The starting design was an 80-residue helical minibinder against a VapC family toxin from an alphaproteobacterial type II toxin-antitoxin system.

Target sequence: MYFDGTTLITLLADPDRAAAALVGAHRRFTSPLAVIEVLAARPDAGVTEFLDAQGIELRDMPPAHRLVEFAQAEGGADVGRLLHGACAAYYEAEVFVLPPQV

Starting binder sequence: SESDDDEILEAFQEYILRLLELLKKRGVPPFYIRIFADFFLRLLENDPHSAHRRRAREEFRERLRAIADEDEEERRRRAA

Computed backbone of the complex, before any changes:
């Protein structure tokens, strides 16, 4: 399961929700892109501690040609979505979708 | 096409650079900015098509370095 920046920001802000939502999430990982997005939103966040506590691995960005290949196949103008989608696809993972709160 | 590929790559690089400028603006320590710059430089170095993108790689590298160096110099001046 790949975690994008928006998801990490939300989970960091709500530890109880994070604990409940992650129960079924396996092979958790994120990217340097997601980490800088977290820091841009919350510069004082303990993101490293959070990743360690939740067992979320930090993996490398895909090589540039794989990012481009994904963008050509997927299409669209949302660069952030394309980059995160490419990260998930490179490692043959799905993007984790945070369940809506009831 | 290679032209479309270059435009896509440039858009990715601009997105990353804008985020790093925002980190600098938000007061993130230069140490973290340098760590993330190194991560994104590895993205280009591991590209098997890097020969086609040598100029873009060099420009991206220079812009990443400039962001990190400018932030460090500003912090030193404010501390003095």
């Amino acid at each position: 399961m790949y975690f994008d920046g928006t998801t990490l920001i939300t989970l960091l802000a709500d530890p109880d929700r994070a604990a409940a939502a992650l129960v079924g999430a396996h092979r958790r990982f994120t990217s340097p892109l997601a980490v800088i997005e977290v820091l841009a939103a919350r510069p004082d966040a303990g993101v490293t501690e959070f990743l360690d506590a939740q067992g979320i691995e930090l993996r490398d960005m895909p090589p540039a040609h794989r990012l481009v290949e994904f963008a050509q196949a997927e299409g669209g103008a949302d660069v952030g979505r394309l980059l995160h989608g490419a990260c998930a696809a490179y490692y043959e993972a799905e993007v984790f979708v945070l369940p809506p709160q009831v | 096409s290679e032209s479309d590929d270059d435009e896509i790559l440039e858009a990715f690089q601009e997105y990353i650079l804008r985020l790093l400028e925002l980190l600098k603006k938000r007061g993130v320590p230069p140490f973290y900015i340098r760590i993330f710059a190194d991560f994104f430089l590895r993205l280009l170095e591991n590209d098997p098509h890097s020969a086609h993108r040598r100029r873009a790689r060099e420009e991206f590298r220079e812009r990443l370095r400039a962001i990190a160096d400018e932030d460090e110099e500003e912090r030193r001046r404010r501390a003095a």

Two binder helices lay across a largely hydrophobic, helical face of the toxin. The first ran from the target's Val68 and Gln72, past Val79 and Leu83, to Ile36 and Ala40. The second covered the target's Pro32, Ile36 and Met61. All structures and binding changes described here are computational predictions rather than experimental observations.

## Variant 1

D5K/R26Q/F39V/F40Y altered both helices. Asp5 had hydrogen-bonded to the target's Gln72, and Arg26 to its Ala40 backbone. Phe39 had touched target Pro32 and Leu58, and Phe40 target Pro32, Leu33, Ile36 and Met61.

The variant ranked worse than the start. Both hydrogen bonds disappeared, Val39 made no lasting contact, and Tyr40 kept only target Ile36 and Met61. Thinner packing probably contributed, though no single substitution could be blamed.

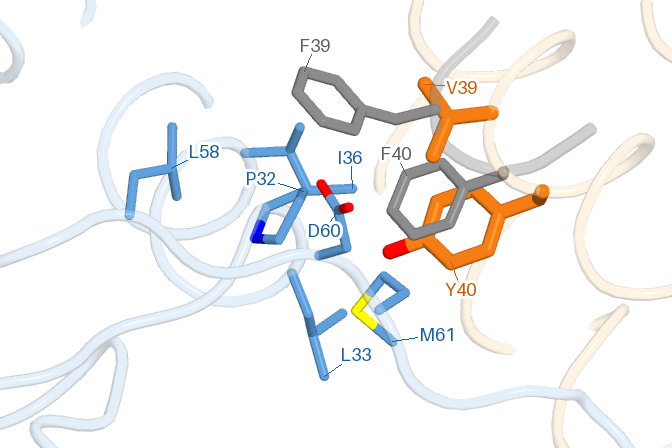
F40Y and F39V near target Pro32, Ile36 and Met61, with old side chains gray, new ones orange and target residues blue. Each close-up shows one of several predicted models, with close polar atoms joined by dashes; the text follows the consensus of the predictions, so the two can differ.

## Variant 2

R26K/P48L replaced Arg26, the partner of the target's Ala40 backbone, and Pro48, a loop residue resting on target His65.

Predicted affinity was about the same, and the start remained the running best. Lys26 still touched target Pro43 but lacked the hydrogen bond, while Leu48 had no stable partner. These edge contacts appeared to be worth little.

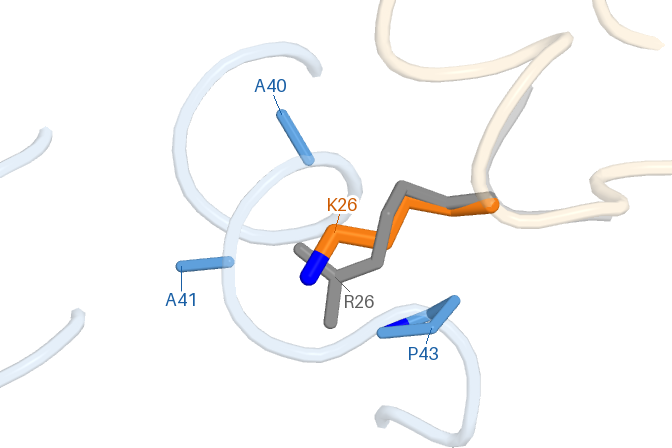
R26K beside target Ala40, Ala41 and Pro43.

## Variant 3

F12E/Y15R introduced charges into the first helix. Phe12 had sat among target Leu67, Ala71, Val79 and Leu83. Tyr15 had covered target Leu33, Val79, Gly80 and Leu83 and hydrogen-bonded to Glu37.

The pair was computed to be highly unfavorable, and no reliable binding pose emerged. Burying charged groups against nonpolar side chains strips away their water without compensation, a likely cause here.

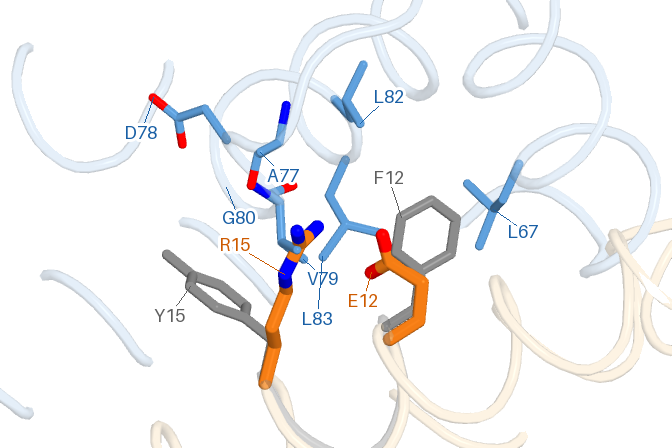
Y15R and F12E overlaid on the earlier pose, near target Leu67, Val79 and Leu83.

## Variant 4

D5Q/F40L changed Asp5, next to target Val68 and Gln72, and removed the Phe40 ring from between target Pro32, Leu33, Ile36 and Met61.

This variant was less likely to bind, by the model. Gln5 touched only target Val68, and Leu40 only Ile36. Leucine may have been too small to span that patch, although it was not tested alone.

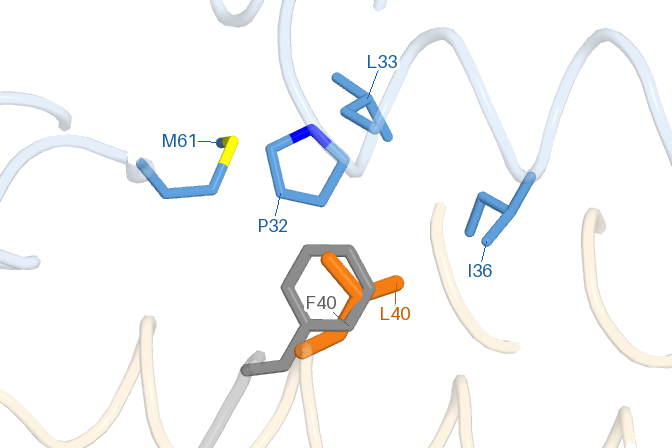
F40L among target Pro32, Leu33, Ile36 and Met61.

## Variant 5

D5E lengthened the acidic side chain that had hydrogen-bonded to target Gln72.

The ranking was essentially unchanged. Glu5 stayed against target Val68 without the hydrogen bond, and the salt bridge from binder Arg42 to target Asp60 also vanished. Neither interaction seemed essential, which pointed toward F40L as the costlier substitution in variant 4.

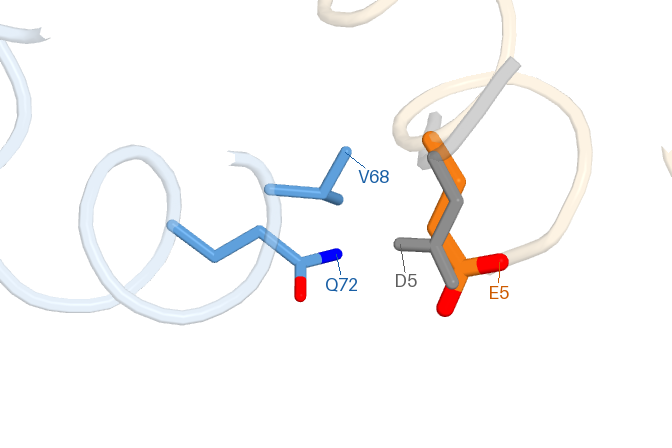
D5E beside target Val68 and Gln72.

## Variant 6

F12L put a branched aliphatic side chain where Phe12 had met target Leu67, Ala71, Val79 and Leu83.

Predicted affinity was far lower, and the model could not place the binder with confidence. Hydrophobicity alone was evidently insufficient. Leucine probably lacked the reach or shape this pocket required.

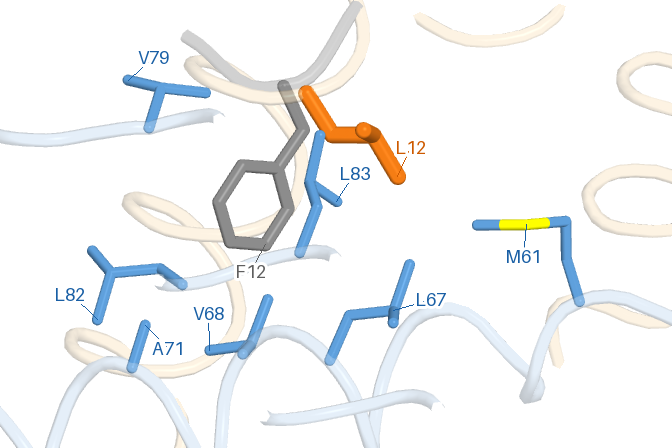
F12L overlaid on the earlier pose, among target Leu67, Ala71, Val79 and Leu83.

## Variant 7

F36Y added a hydroxyl to Phe36, which had lain on target Pro32, Val35, Ile36 and Leu39 from the second helix.

The substitution was computed to be favorable, and this variant became the running best. Tyr36 retained target Val35, Ile36 and Leu39, while binder Leu43 shifted from target Ala64 to Pro63. No new hydrogen bond appeared, so the contacts left the gain unexplained.

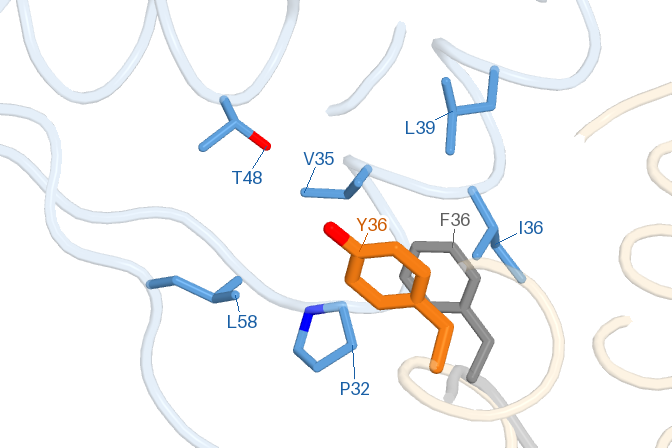
F36Y near target Pro32, Val35, Ile36 and Leu39.

## Variant 8

L23M/F39Y was built on the F36Y design. Leu23 had touched target Ile36, Leu39 and Ala40, while Phe39 lay against target Pro32, Leu58 and Asp60.

Predicted affinity was higher, and both substitutions were carried forward. Met23 kept the leucine's partners. Tyr39 rested on target Pro32 and Met61 and hydrogen-bonded to Asp60 and the Met61 backbone. Tyrosine can suit such a boundary between nonpolar and polar surface, but the gain could have come from either substitution.

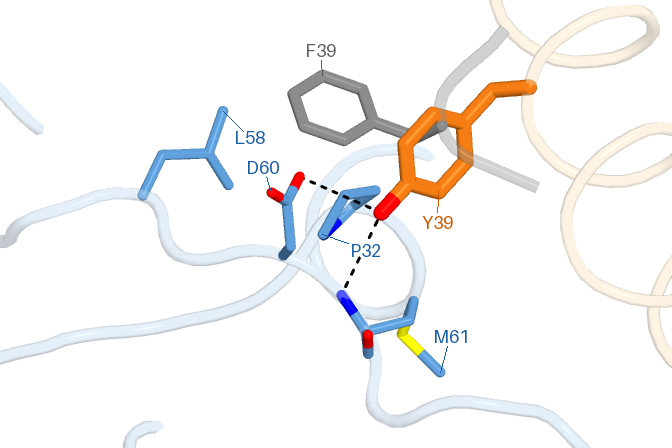
F39Y beside target Pro32, Asp60 and Met61.

## Variant 9

D4V/V28A/L41R/H49M mostly concerned residues outside the interface. Only Val28, in the loop after the first helix, had consistent contacts, with target Leu39 and Pro43.

The combination ranked better and became the running best. Ala28 kept target Pro43, Val4 grazed target Gln72, and Arg41 and Met49 made no lasting contact. Binder Tyr32 now reached target Leu39, perhaps using room left by the smaller alanine, but the source of the gain was uncertain.

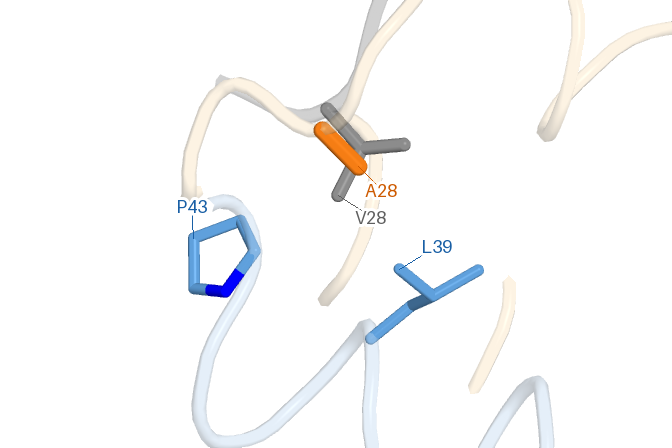
V28A beside target Leu39 and Pro43.

## Variant 10

L19N/D47V made Leu19, which had lain on target Ile36 and Glu37, polar, and made Asp47, next to target Ala64, nonpolar.

The model judged binding much less likely. The binder adopted a different pose, with Asn19 at target Ala64 and Val47 at target Ala40. Moving a hydrophobic group from the middle of the interface to its edge may have undermined the original arrangement.

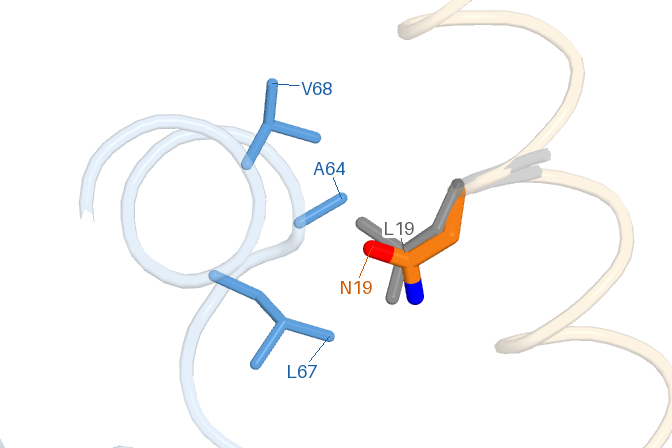
L19N near target Ala64, Leu67 and Val68, with the earlier binder overlaid on the variant's pose.

## Variant 11

Y15L/L20Q/L44A/D47F replaced Tyr15, which had bridged target Leu33, Glu37 and the Val79 region. Leu20 had touched target Ile36, while Asp47 and, faintly, Leu44 had met target Ala64.

The variant ranked far worse and yielded no dependable pose. Losing the Tyr15 ring was a plausible cause, though the other substitutions may have shared the responsibility.

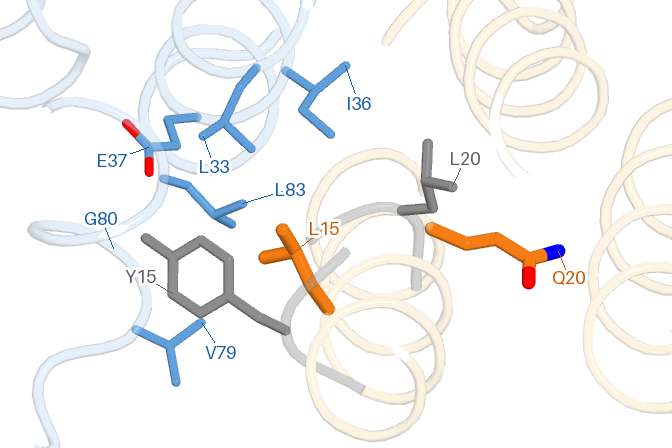
Y15L and L20Q overlaid on the earlier pose, near target Leu33, Ile36, Glu37 and Val79.

## Variant 12

A11Y/Y15M enlarged Ala11, which had only brushed target Val79, and exchanged the neighboring Tyr15 ring for a flexible chain.

These substitutions were computed to be strongly unfavorable. The binder shifted: Tyr11 landed on target Pro32, Met15 had no stable partner, and Phe12 left target Val68, Ala71 and Val79. Crowding at position 11, loss of the ring at 15, or both could have displaced the helix.

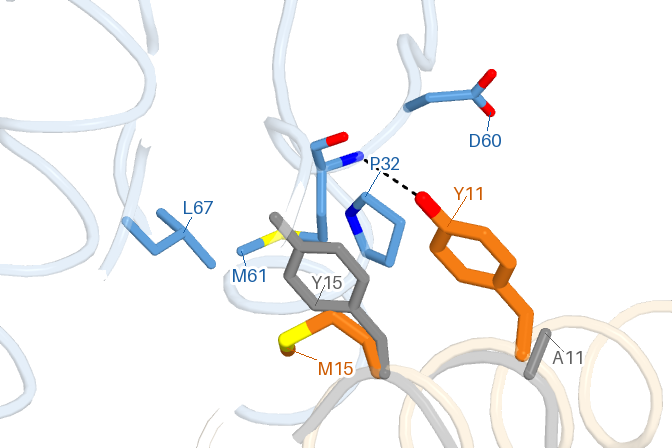
Y15M and A11Y near target Pro32, Asp60, Met61 and Leu67, with the earlier binder overlaid on the variant's pose.

## Variant 13

D47H/R53Y changed Asp47, beside target Ala64, and Arg53, a third-helix residue with no regular target contact.

Predicted affinity hardly moved, and variant 9 remained the running best. His47 reached target His65 as well as Ala64, while Tyr53 stayed out of the interface. Extra contact at this rim apparently added little.

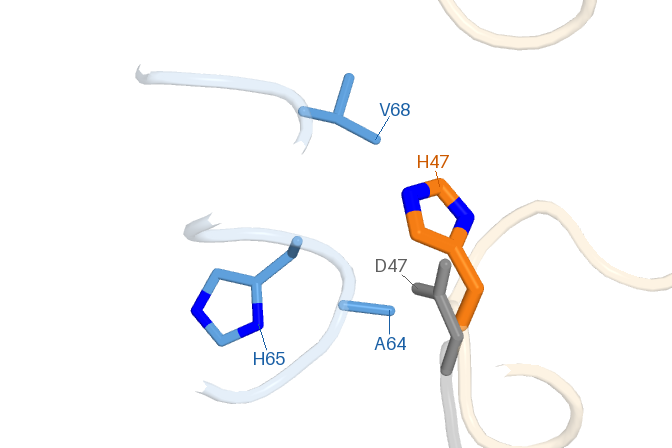
D47H beside target Ala64, His65 and Val68.

## Variant 14

F12M/Y39F replaced Phe12 in the pocket around target Leu67 and Leu83. It also removed the hydroxyl from Tyr39, which had hydrogen-bonded to target Asp60 and Met61.

The variant ranked level with the running best and was not adopted. Met12 retained target Leu67, Val68 and Leu83, though not Ala71 or Val79. Its long, flexible chain may have fitted where branched leucine had not, albeit in a different background. Phe39 stayed on target Pro32 and Met61 without hydrogen bonds, cautioning against crediting those bonds for the gain in variant 8.

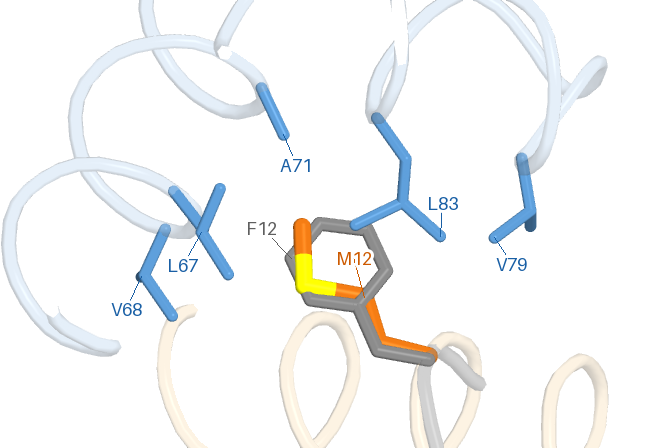
F12M among target Leu67, Val68, Ala71, Val79 and Leu83.

## Variant 15

L22E placed a charge on Leu22, which had only skimmed target Ala40.

The substitution was computed to be neutral and was not kept. Glu22 lay against target Ala40, while binder Arg26 lost its hydrogen bond there. At this edge the carboxylate could probably remain in water.

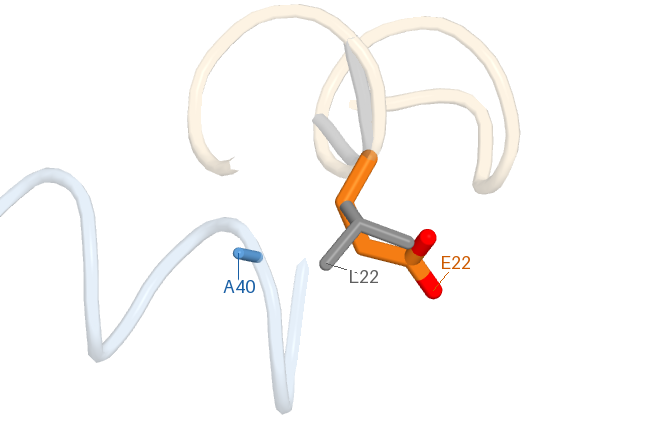
L22E beside target Ala40.

## Variant 16

L43N made a second-helix residue polar. Leu43 had rested on target Met61 and Pro63.

By the model, binding was about as likely as before, so the running best stood. Asn43 kept only slight contact with target Met61, but binder Asp47 gained a hydrogen bond to the target's Ala64 backbone and binder Met49 reached target His65. These adjustments may have offset the lost packing.

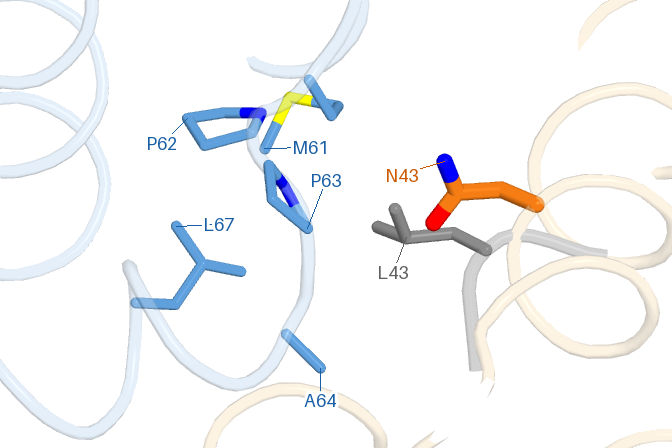
L43N near target Met61, Pro63 and Ala64.

## Variant 17

A11N/Y15F/L19N/F40Y changed Ala11 near target Val79, Tyr15 with its hydrogen bond to target Glu37, Leu19 on target Ile36 and Glu37, and Phe40 over target Pro32, Leu33, Ile36 and Met61.

Predicted affinity was lower. Asn11 and Asn19 kept their predecessors' partners, and Phe15 preserved the ring's packing without the hydrogen bond. Tyr40 hydrogen-bonded to the target's Leu33 backbone. Added polarity over nonpolar surface, or the missing bond to Glu37, may have outweighed that new interaction. Because Asn19 stayed in place here, L19N alone probably did not explain the changed pose of variant 10.

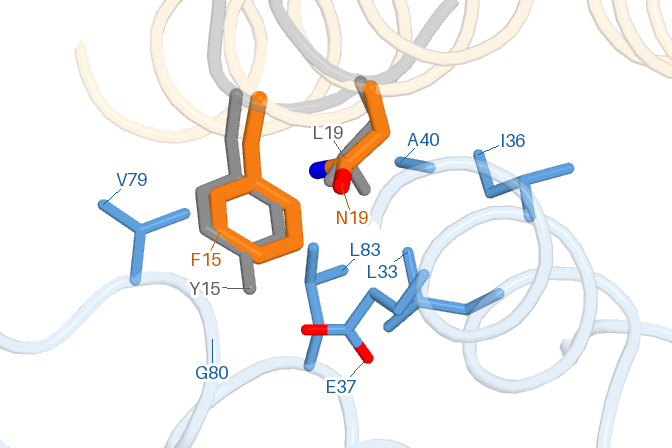
Y15F and L19N near target Leu33, Ile36, Glu37 and Val79.

## The best design and its lessons

Variant 9 was the overall best, carrying D4V/L23M/V28A/F36Y/F39Y/L41R/H49M. It ranked far better than the start, and its interface was predicted with confidence.

Final binder sequence: SESVDDEILEAFQEYILRLLELMKKRGAPPFYIRIYADYFRRLLENDPMSAHRRRAREEFRERLRAIADEDEEERRRRAA

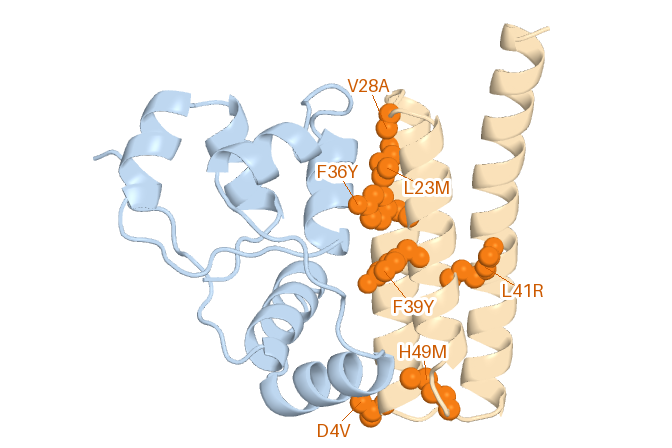
The whole final complex, with the target pale blue, the binder pale orange and side chains that differ from the start as orange spheres.

The predictions favored large nonpolar side chains at the center of the interface. Binder position 12 needed to fill the pocket around target Leu67 and Leu83, as phenylalanine and apparently methionine did. Position 15 seemed to need an aromatic ring, with tyrosine also reaching target Glu37. Around target Pro32 and Ile36, the best design used Leu19, Met23 and Phe40, with tyrosines at 36 and 39. Of the adopted substitutions, only F36Y was shown to help on its own.

Binder positions 5, 22 and 43 tolerated acidic or polar replacements, and individual hydrogen bonds at the rim counted for little. The predictions argued against leucine at 12, charges at 12 and 15 together, and loss of the ring at 15. Less firmly, since these changes came only in combinations, they discouraged enlarging Ala11, making Leu19 polar or replacing Phe40.